A binder for this site on the winged helix-turn-helix transcriptional regulator of Nocardia cyriacigeorgica faces a mixed surface, where aromatic and aliphatic side chains lie beside arginines and histidines. Covering the oily groups is generally favorable, but a polar group that loses its water needs another partner in exchange.

Target sequence: MSRDAGGFELPLRMLAAFRAAIDEVHADLAEHGHPDLRPMHGFLFQAIARSGPQGCTAADLGRALGISKQAAGKHIDNLERLGYLRRGHDPADARRKVYTLSDRGVEMLDRSAATFDRIHARWAAALGAERMAALEADLRTLAPGELFRMDTPSWFGP

Starting design, an 85-residue minibinder: GPPEDYAAIDELSRKAREWHDALMRQDGVVDEEKRGVDRAYERFQRKAEDVRRAIEAGDEERVRRARKAAVAAAFPLNAYHFLYN

Here is the predicted structure of the unmutated complex.
């Protein structure tokens, strides 16, 4: 009799599938000039990219990711130090720092997107295109919220 | 039986400690996040203690319930560790 008879196997399998994709992306990134990036950085990059050419503030990122402004600020400082972000100022308020992706940040996102496309194609070949599309649709149904929220404080409860 | 049950919770406890310690050493994990990691680890430790007490009591059904709770409590540590390492 299986000792993992409850519903908890499903979230573990979902995490394992996520890890498999992210590990492959980061292995490729490390081989091509991006060895210092970690999975959590992907959430920041996607939120910054979605802000467009005007950029975003630390407060904007905190709200988008579900983390504090202070935590967002420290992650921003790290990525800026690594050369992935460009700091500017809000034209309407010079006291407000805004962040956009540097050329290195854009190149990194383009490379990771290509690797994600390759992973998608491989998984579709393994499952069949129709089953892959159904899986994606089912996941969208089960997890309809924001794709790039981390909400890490809420993971640990009160 | 009890030797296997102790071995299972001992192994999960070892992994949870490793995940916790790695996160506490991470420069990219900010202090606010480290406090959350500590709270999650403390919760896990309480659930692991519940498993050990259930084994000592010889209550197999209680062991199964407590083990499920301990695994659930360890999940945030495992997921958080992956994001930052």
């Amino acid at each position: 009799m299986s000792r993992d008879a409850g519903g908890f196997e499903l979230p573990l399998r979902m995490l394992a599938a996520f890890r498999a994709a992210i590990d492959e992306v980061h292995a490729d990134l490390a081989e091509h000039g991006h060895p210092d990036l970690r999975p959590m950085h992907g959430f920041l990059f996607q939120a910054i990219a979605r802000s467009g050419p005007q950029g975003c503030t630390a407060a904007d990122l905190g709200r988008a990711l579900g983390i504090s402004k202070q935590a967002a600020g420290k992650h921003i400082d790290n990525l800026e130090r690594l050369g992935y972000l460009r700091r500017g100022h809000d034209p309407a308020d010079a006291r407000r720092k805004v962040y956009t992706l540097s050329d290195r940040g854009v190149e990194m996102l383009d490379r990771s997107a290509a690797t994600f496309d390759r992973i998608h194609a491989r998984w579709a070949a393994a499952l069949g295109a129709e089953r892959m599309a159904a899986l994606e649709a089912d996941l969208r149904t089960l997890a309809p919220g924001e794709l790039f929220r981390m909400d890490t404080p809420s993971w640990f409860g009160p | 039986g009890p030797p296997e049950d102790y071995a299972a919770i001992d192994e999960l406890s070892r992994k949870a400690r490793e995940w916790h310690d790695a996160l506490m050493r991470q420069d990219g994990v900010v202090d606010e996040e480290k406090r959350g990691v500590d709270r999650a680890y403390e919760r896990f430790q309480r659930k692991a203690e519940d498993v050990r007490r259930a084994i000592e009591a010889g209550d197999e059904e209680r062991v199964r319930r407590a083990r499920k709770a301990a695994v659930a409590a360890a999940f945030p540590l495992n997921a958080y560790h992956f994001l930052y390492n």

All structures here are computer models, and every effect on binding is predicted from them rather than measured. Each mutant is built on the running best, initially the starting design, and compared with it. Swaps come in pairs, so an outcome belongs to the pair.

## Mutant 1: R67D/F82N

Both swaps fall in binder helix 3. R67 has no steady partner, while F82 rests against target F18, R19, I22 and P39. The mutant is expected to be a weaker binder, and the model cannot place it with confidence. Asparagine may cover this largely nonpolar patch poorly, though the charge reversal at 67 could also matter.

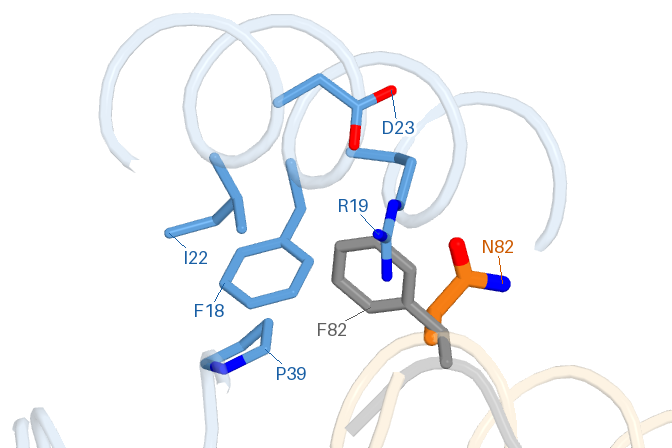
F82N beside target F18, R19, I22 and P39, with the old side chain in gray, the new one in orange and target residues in blue. Throughout, dashed lines are the polar contacts of just the one model drawn; the text counts only contacts that most of the models share.

## Mutant 2: R43K/L83R

In binder helix 2, R43 only grazes target F156. L83, in helix 3, lies against target W155 and shares a backbone hydrogen bond with target M40. A weaker binder is expected, and no reliable pose emerges. Since R43K is conservative, the likelier problem is a charge placed among nonpolar neighbors at 83.

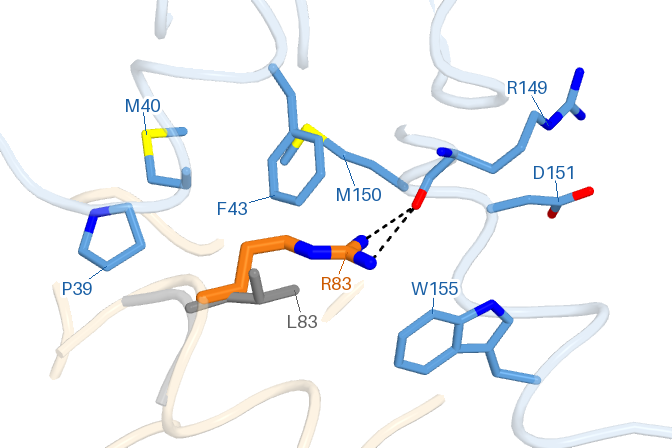
L83R with target M40, F43, M150 and W155.

## Mutant 3: F75A/L83P

Binder F75, in helix 3, covers target P11 and L12, and it changes here along with L83, the partner of target M40 and W155. This pair is predicted to weaken binding. The pose is uncertain, but chemistry suggests two costs: alanine gives up a broad nonpolar surface, and proline lacks the backbone NH that a helix normally uses.

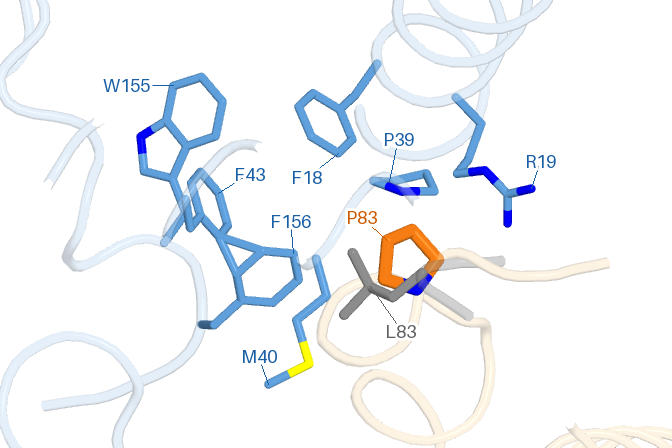
L83P among target P39, M40, F43 and W155.

## Mutant 4: L83E/Y84A

Next to binder L83, Y84 contacts target M40 and H75 and makes a backbone hydrogen bond to target R38. Replacing both residues is expected to give a weaker binder. With no dependable pose to inspect, one can only infer that glutamate is costly to bury and that alanine leaves the tyrosine's space empty.

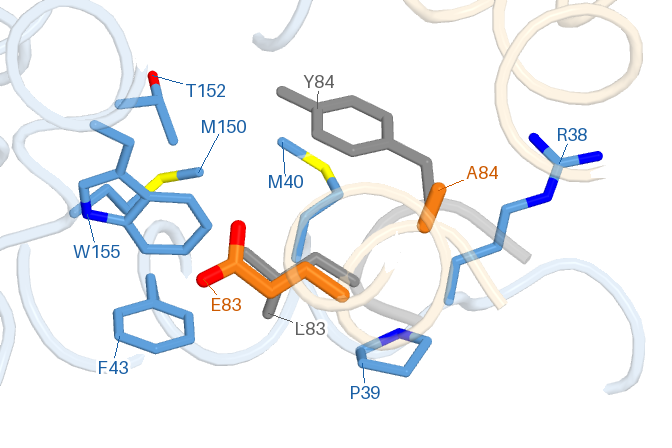
L83E/Y84A laid onto the earlier design's pose, near target R38, M40, F43 and W155.

## Mutant 5: R39L/L83W

R39, in binder helix 2, brushes target G157 and P158, while L83 sits against target W155. The prediction is again a weaker binder, without a settled pose. Tryptophan may be too bulky for the leucine's place, although the loss of the arginine could contribute.

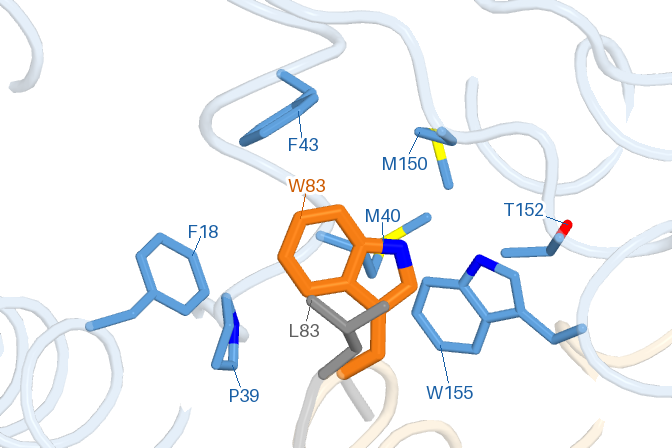
L83W surrounded by target F18, M40, F43 and W155.

## Mutant 6: Q26H/F82N

From a binder loop, Q26 hydrogen bonds to target R38, and binder F82 covers the patch around target F18 and I22. This mutant is expected to bind more weakly, and its placement is unresolved. F82N has now fared poorly with different partners, which casts suspicion on it without isolating it.

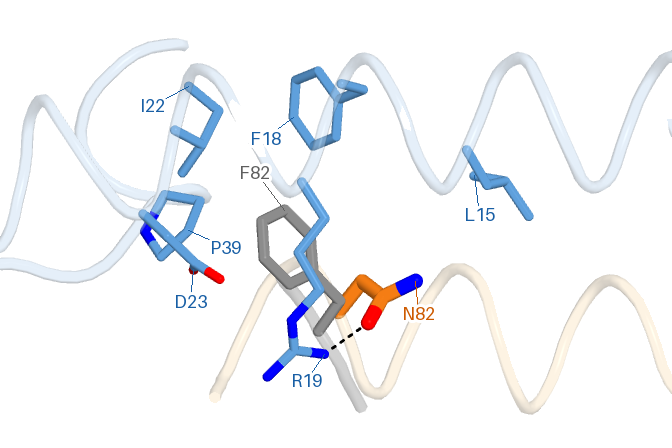
F82N facing target L15, F18, R19 and I22.

## Mutant 7: R67W/F82W

Tryptophan replaces both the unengaged binder R67 and binder F82, which touches target F18, R19, I22 and P39. Predicted binding is about the same, so the starting design remains the running best. W67 reaches target M1, and W82 keeps the old contacts while adding a hydrogen bond to target D23. Binder L83 gains target M40, but binder F75 loses target P11, so gains and losses may cancel.

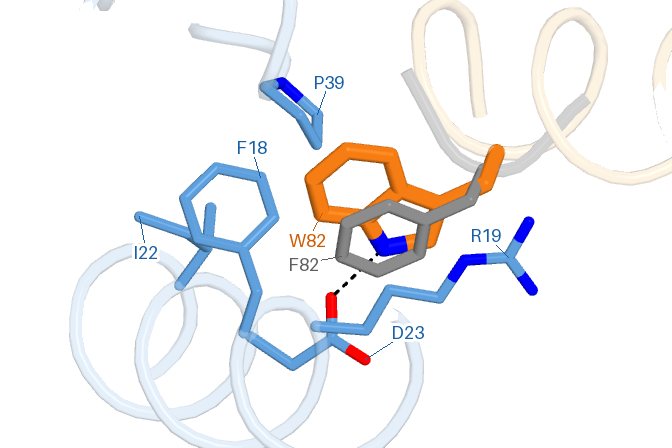
F82W with target F18, R19, I22, D23 and P39.

## Mutant 8: R67W/Y80F

The same swap at 67 is paired with removal of the hydroxyl from binder Y80, a helix 3 residue lying against target T152, W155 and F156. The result is expected to be a stronger binder and becomes the running best. W67 lies along target M1 and R3, and F80 keeps the tyrosine's partners. Binder D5 gains a salt bridge to target R3, and binder L83 meets target M40. Plausibly, the indole gives the target's N-terminus a surface to rest on, while phenylalanine avoids burying a hydroxyl.

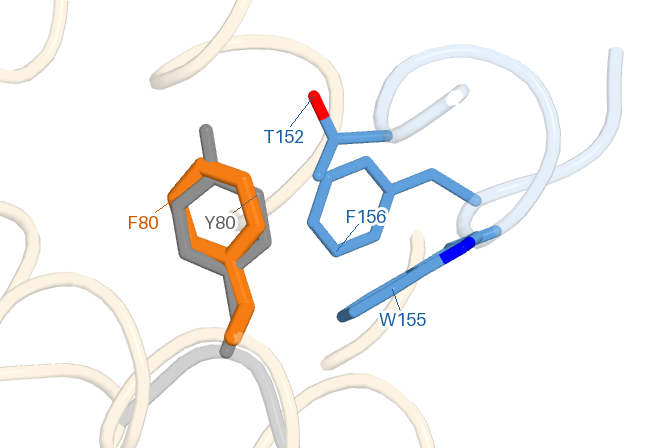
Y80F against target T152, W155 and F156.

## Mutant 9: G36M/N85W

G36, in binder helix 2, hardly reaches target F156, and the binder's terminal N85 skims target R38 and P39. Enlarging both is predicted to make a weaker binder. M36 does contact target P153 and F156, but W85 stays peripheral, and binder R39 loses a hydrogen bond to the backbone of target P158. The added bulk may bring too little packing to repay that loss.

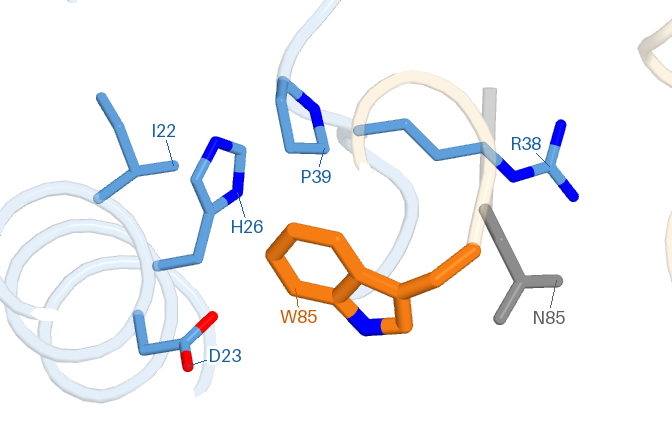
N85W near target H26, R38 and P39.

## Mutant 10: K68S/A72W

Along binder helix 3, K68 touches target A5 and A72 touches target F8. The expectation is a weaker binder. S68 and W72 both meet target F8, and W72 also reaches target P11. However, binder D5 and W67 let go of target R3, and binder R39 loses its bond to target P158. A large ring at 72 may shift the partners enough to disturb contacts elsewhere.

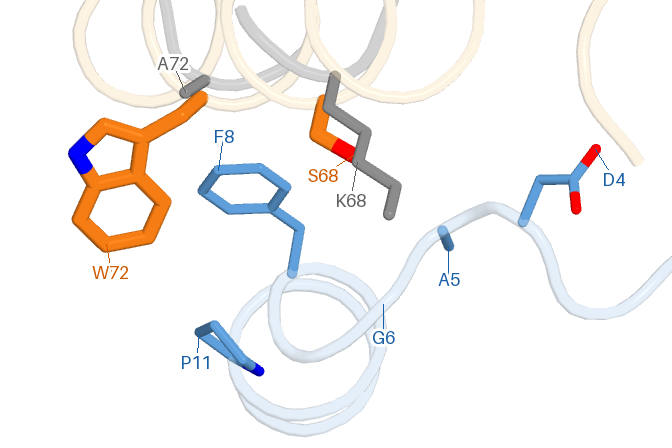
K68S/A72W beside target A5, F8 and P11.

## Mutant 11: V30L/F82Y

Binder loop residue V30 nestles against target Q70, A71 and K74, while binder F82 occupies the patch around target F18. Modelled binding is weaker. L30 keeps the same partners and Y82 adds a hydrogen bond to target D23. Nearby packing rearranges: binder L83 trades target M40 for F18, binder Y84 gains target M150, and binder P76 leaves target W155. That reshuffling may outweigh the new bond.

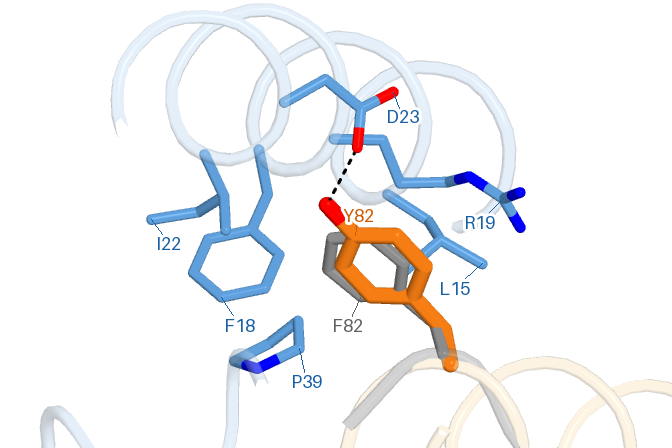
F82Y with target F18, R19, I22 and D23.

## Mutant 12: V30H/F75L

Binder V30 changes again, now with F75, which in the running best spans target F8, P11, L12 and L15. Together the swaps are expected to yield a weaker binder. H30 retains target Q70, A71 and K74, but L75 makes only glancing contact with target L12 and L15. Binder D5 and W67 also lose target R3. Leucine probably lacks the reach to cover this stretch of helix.

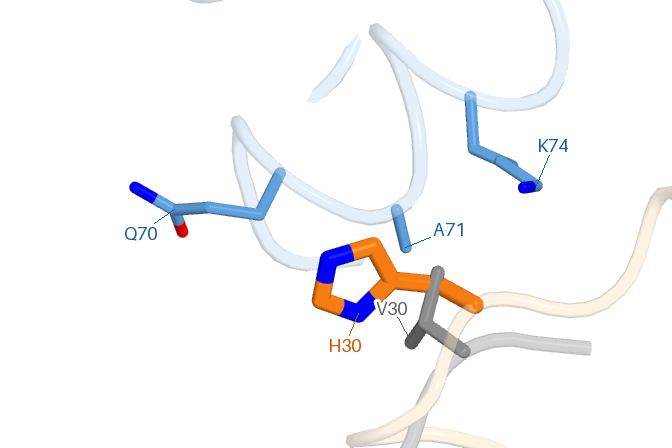
V30H beside target Q70, A71 and K74.

## Mutant 13: W67L/N85D

Binder W67 supports target M1 and R3, whereas binder N85 sits at the fringe near target R38 and P39. A weaker binder is predicted. L67 finds no steady partner, D85 forms no salt bridge with target R38, and the bridge from binder D5 to target R3 disappears. Although binder R64 picks up target D4, the pattern suggests that a broad ring at 67 helps hold the target's N-terminus.

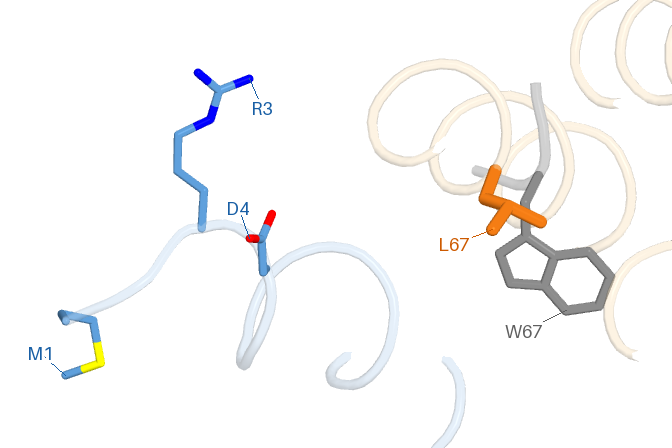
W67L near target M1, R3 and D4.

## Mutant 14: R64N/F82T

In binder helix 3, R64 has no lasting contact, and F82 still covers target F18, R19, I22 and P39. This mutant is expected to be a stronger binder, and both swaps carry forward. N64 hydrogen bonds to target R3, while T82 fits against target L15, F18 and R19 and hydrogen bonds to that arginine. Other bonds shift, with binder H81 gaining target R19 and binder Q26 losing target R38.

Position 82 evidently need not be aromatic. Unlike asparagine, threonine offers a methyl group alongside its polar group, which may suit this mixed patch. Removing a positive charge near target R3 may help as well.

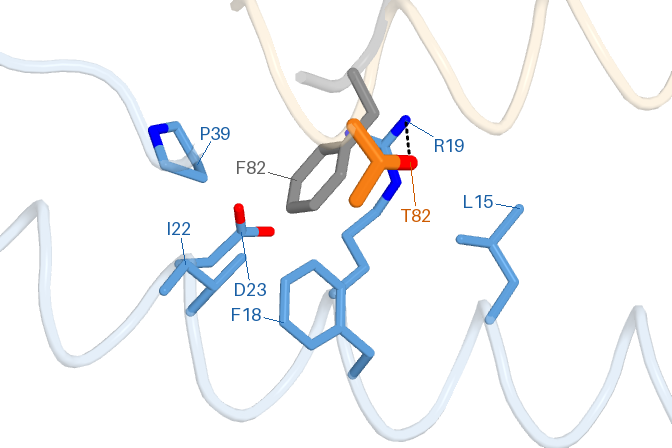
F82T facing target L15, F18 and R19.

## Mutant 15: W67Y/A72Y

Tyrosines replace binder W67, now resting on target R3, and binder A72, which touches target F8. Binding is expected to weaken. Y67 contacts target M1 instead of R3, and Y72 gains no partner beyond target F8. In line with earlier mutants, position 67 may prefer tryptophan and position 72 something small.

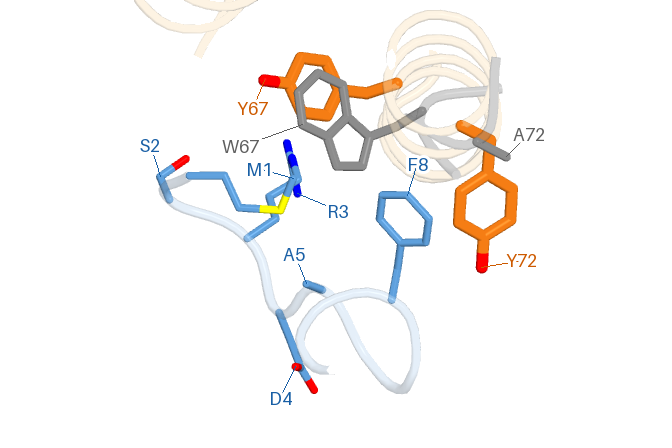
W67Y/A72Y with target M1, R3 and F8.

## Mutant 16: G28E/A40G

G28, in a binder loop, scarcely meets target H75 and N78, and A40, in helix 2, is only marginally in touch with target F156. The pair gives what is expected to be a stronger binder, the new running best. E28 forms a salt bridge with target R38 and hydrogen bonds to target H41, H75 and N78, while G40 remains marginal. Binder Q26 regains target R38 and binder L77 meets target F156, though hydrogen bonds from binder E32, E33 and H81 lapse. The likeliest explanation is a carboxylate filling a polar pocket with matching charge and donors.

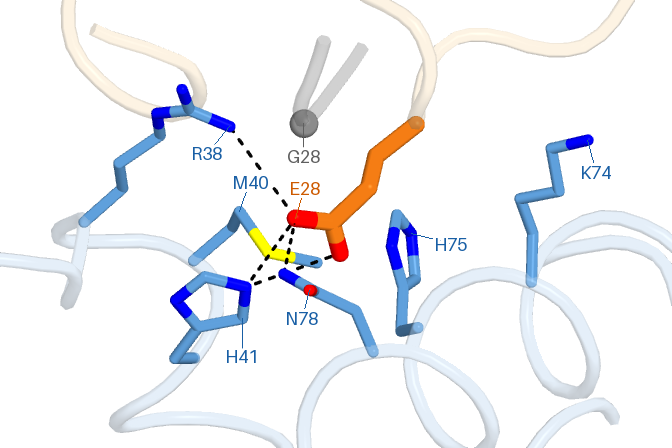
G28E among target R38, H41, H75 and N78.

## Mutant 17: N78D/A79V

The binder's own N78, in helix 3, touches target L15 and hydrogen bonds to target R19, and its neighbor A79 contacts target L15 and W155. The mutant is expected to bind about as well as the running best, and neither swap is kept. D78 turns the hydrogen bond into a salt bridge, and V79 keeps the same partners. The cost of stripping water from the new charge may offset its attraction.

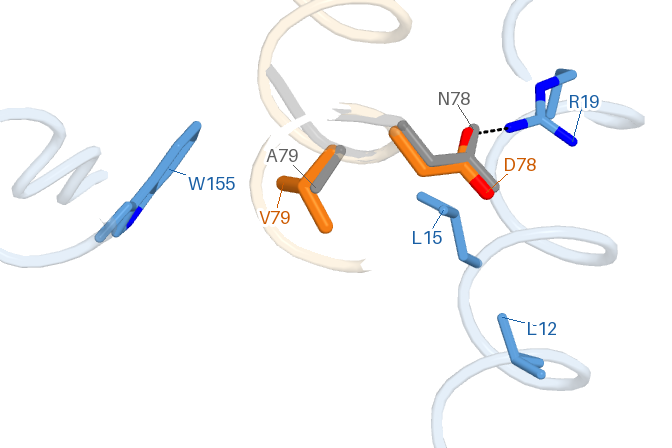
N78D/A79V beside target L15, R19 and W155.

## What the predictions favor

The best design overall is mutant 16, which carries G28E/A40G/R64N/W67 in place of the original residues at those positions, together with Y80F/F82T. It is expected to be a far stronger binder than the starting design.

Final sequence: GPPEDYAAIDELSRKAREWHDALMRQDEVVDEEKRGVDRGYERFQRKAEDVRRAIEAGDEERVNRAWKAAVAAAFPLNAFHTLYN

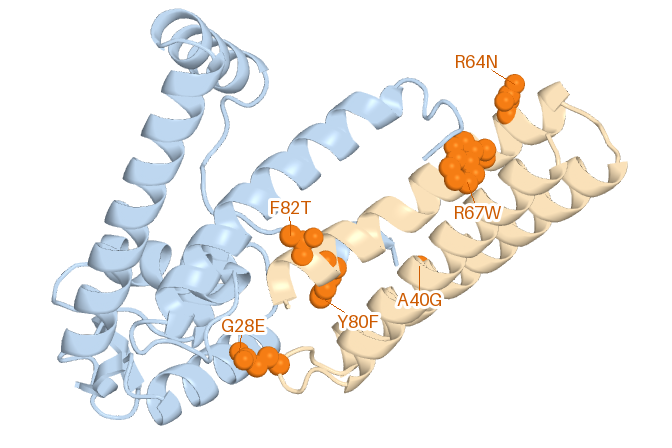
The whole final complex, with the target in pale blue, the binder in pale orange and side chains that differ from the start as orange spheres.

The predictions favor a nonpolar face on binder helix 3 as the core of the interface. F75 spans target F8, P11, L12 and L15, while binder P76, A79, F80 and L83 gather around target W155. Leucine is preferred at 83, where the backbone also bonds to target M40, and binder Y84 extends the packing to target H75 and M150.

Around that core, the models favor a suitable partner for each target arginine at the site. Target R3 gets tryptophan at binder position 67, asparagine at 64 and acids at 5 and 60. Target R19 gets hydrogen bonds from binder N78 and T82, and the pocket around target R38 gets glutamate at binder position 28.

With the caution that every swap was judged in a pair, the predictions argue against a charge, proline or tryptophan at binder position 83, smaller side chains at 75, large rings at 72, asparagine or tyrosine at 82, and giving up the tryptophan at 67. They also show that an added contact can coincide with losses elsewhere, so each swap is best judged across the whole interface.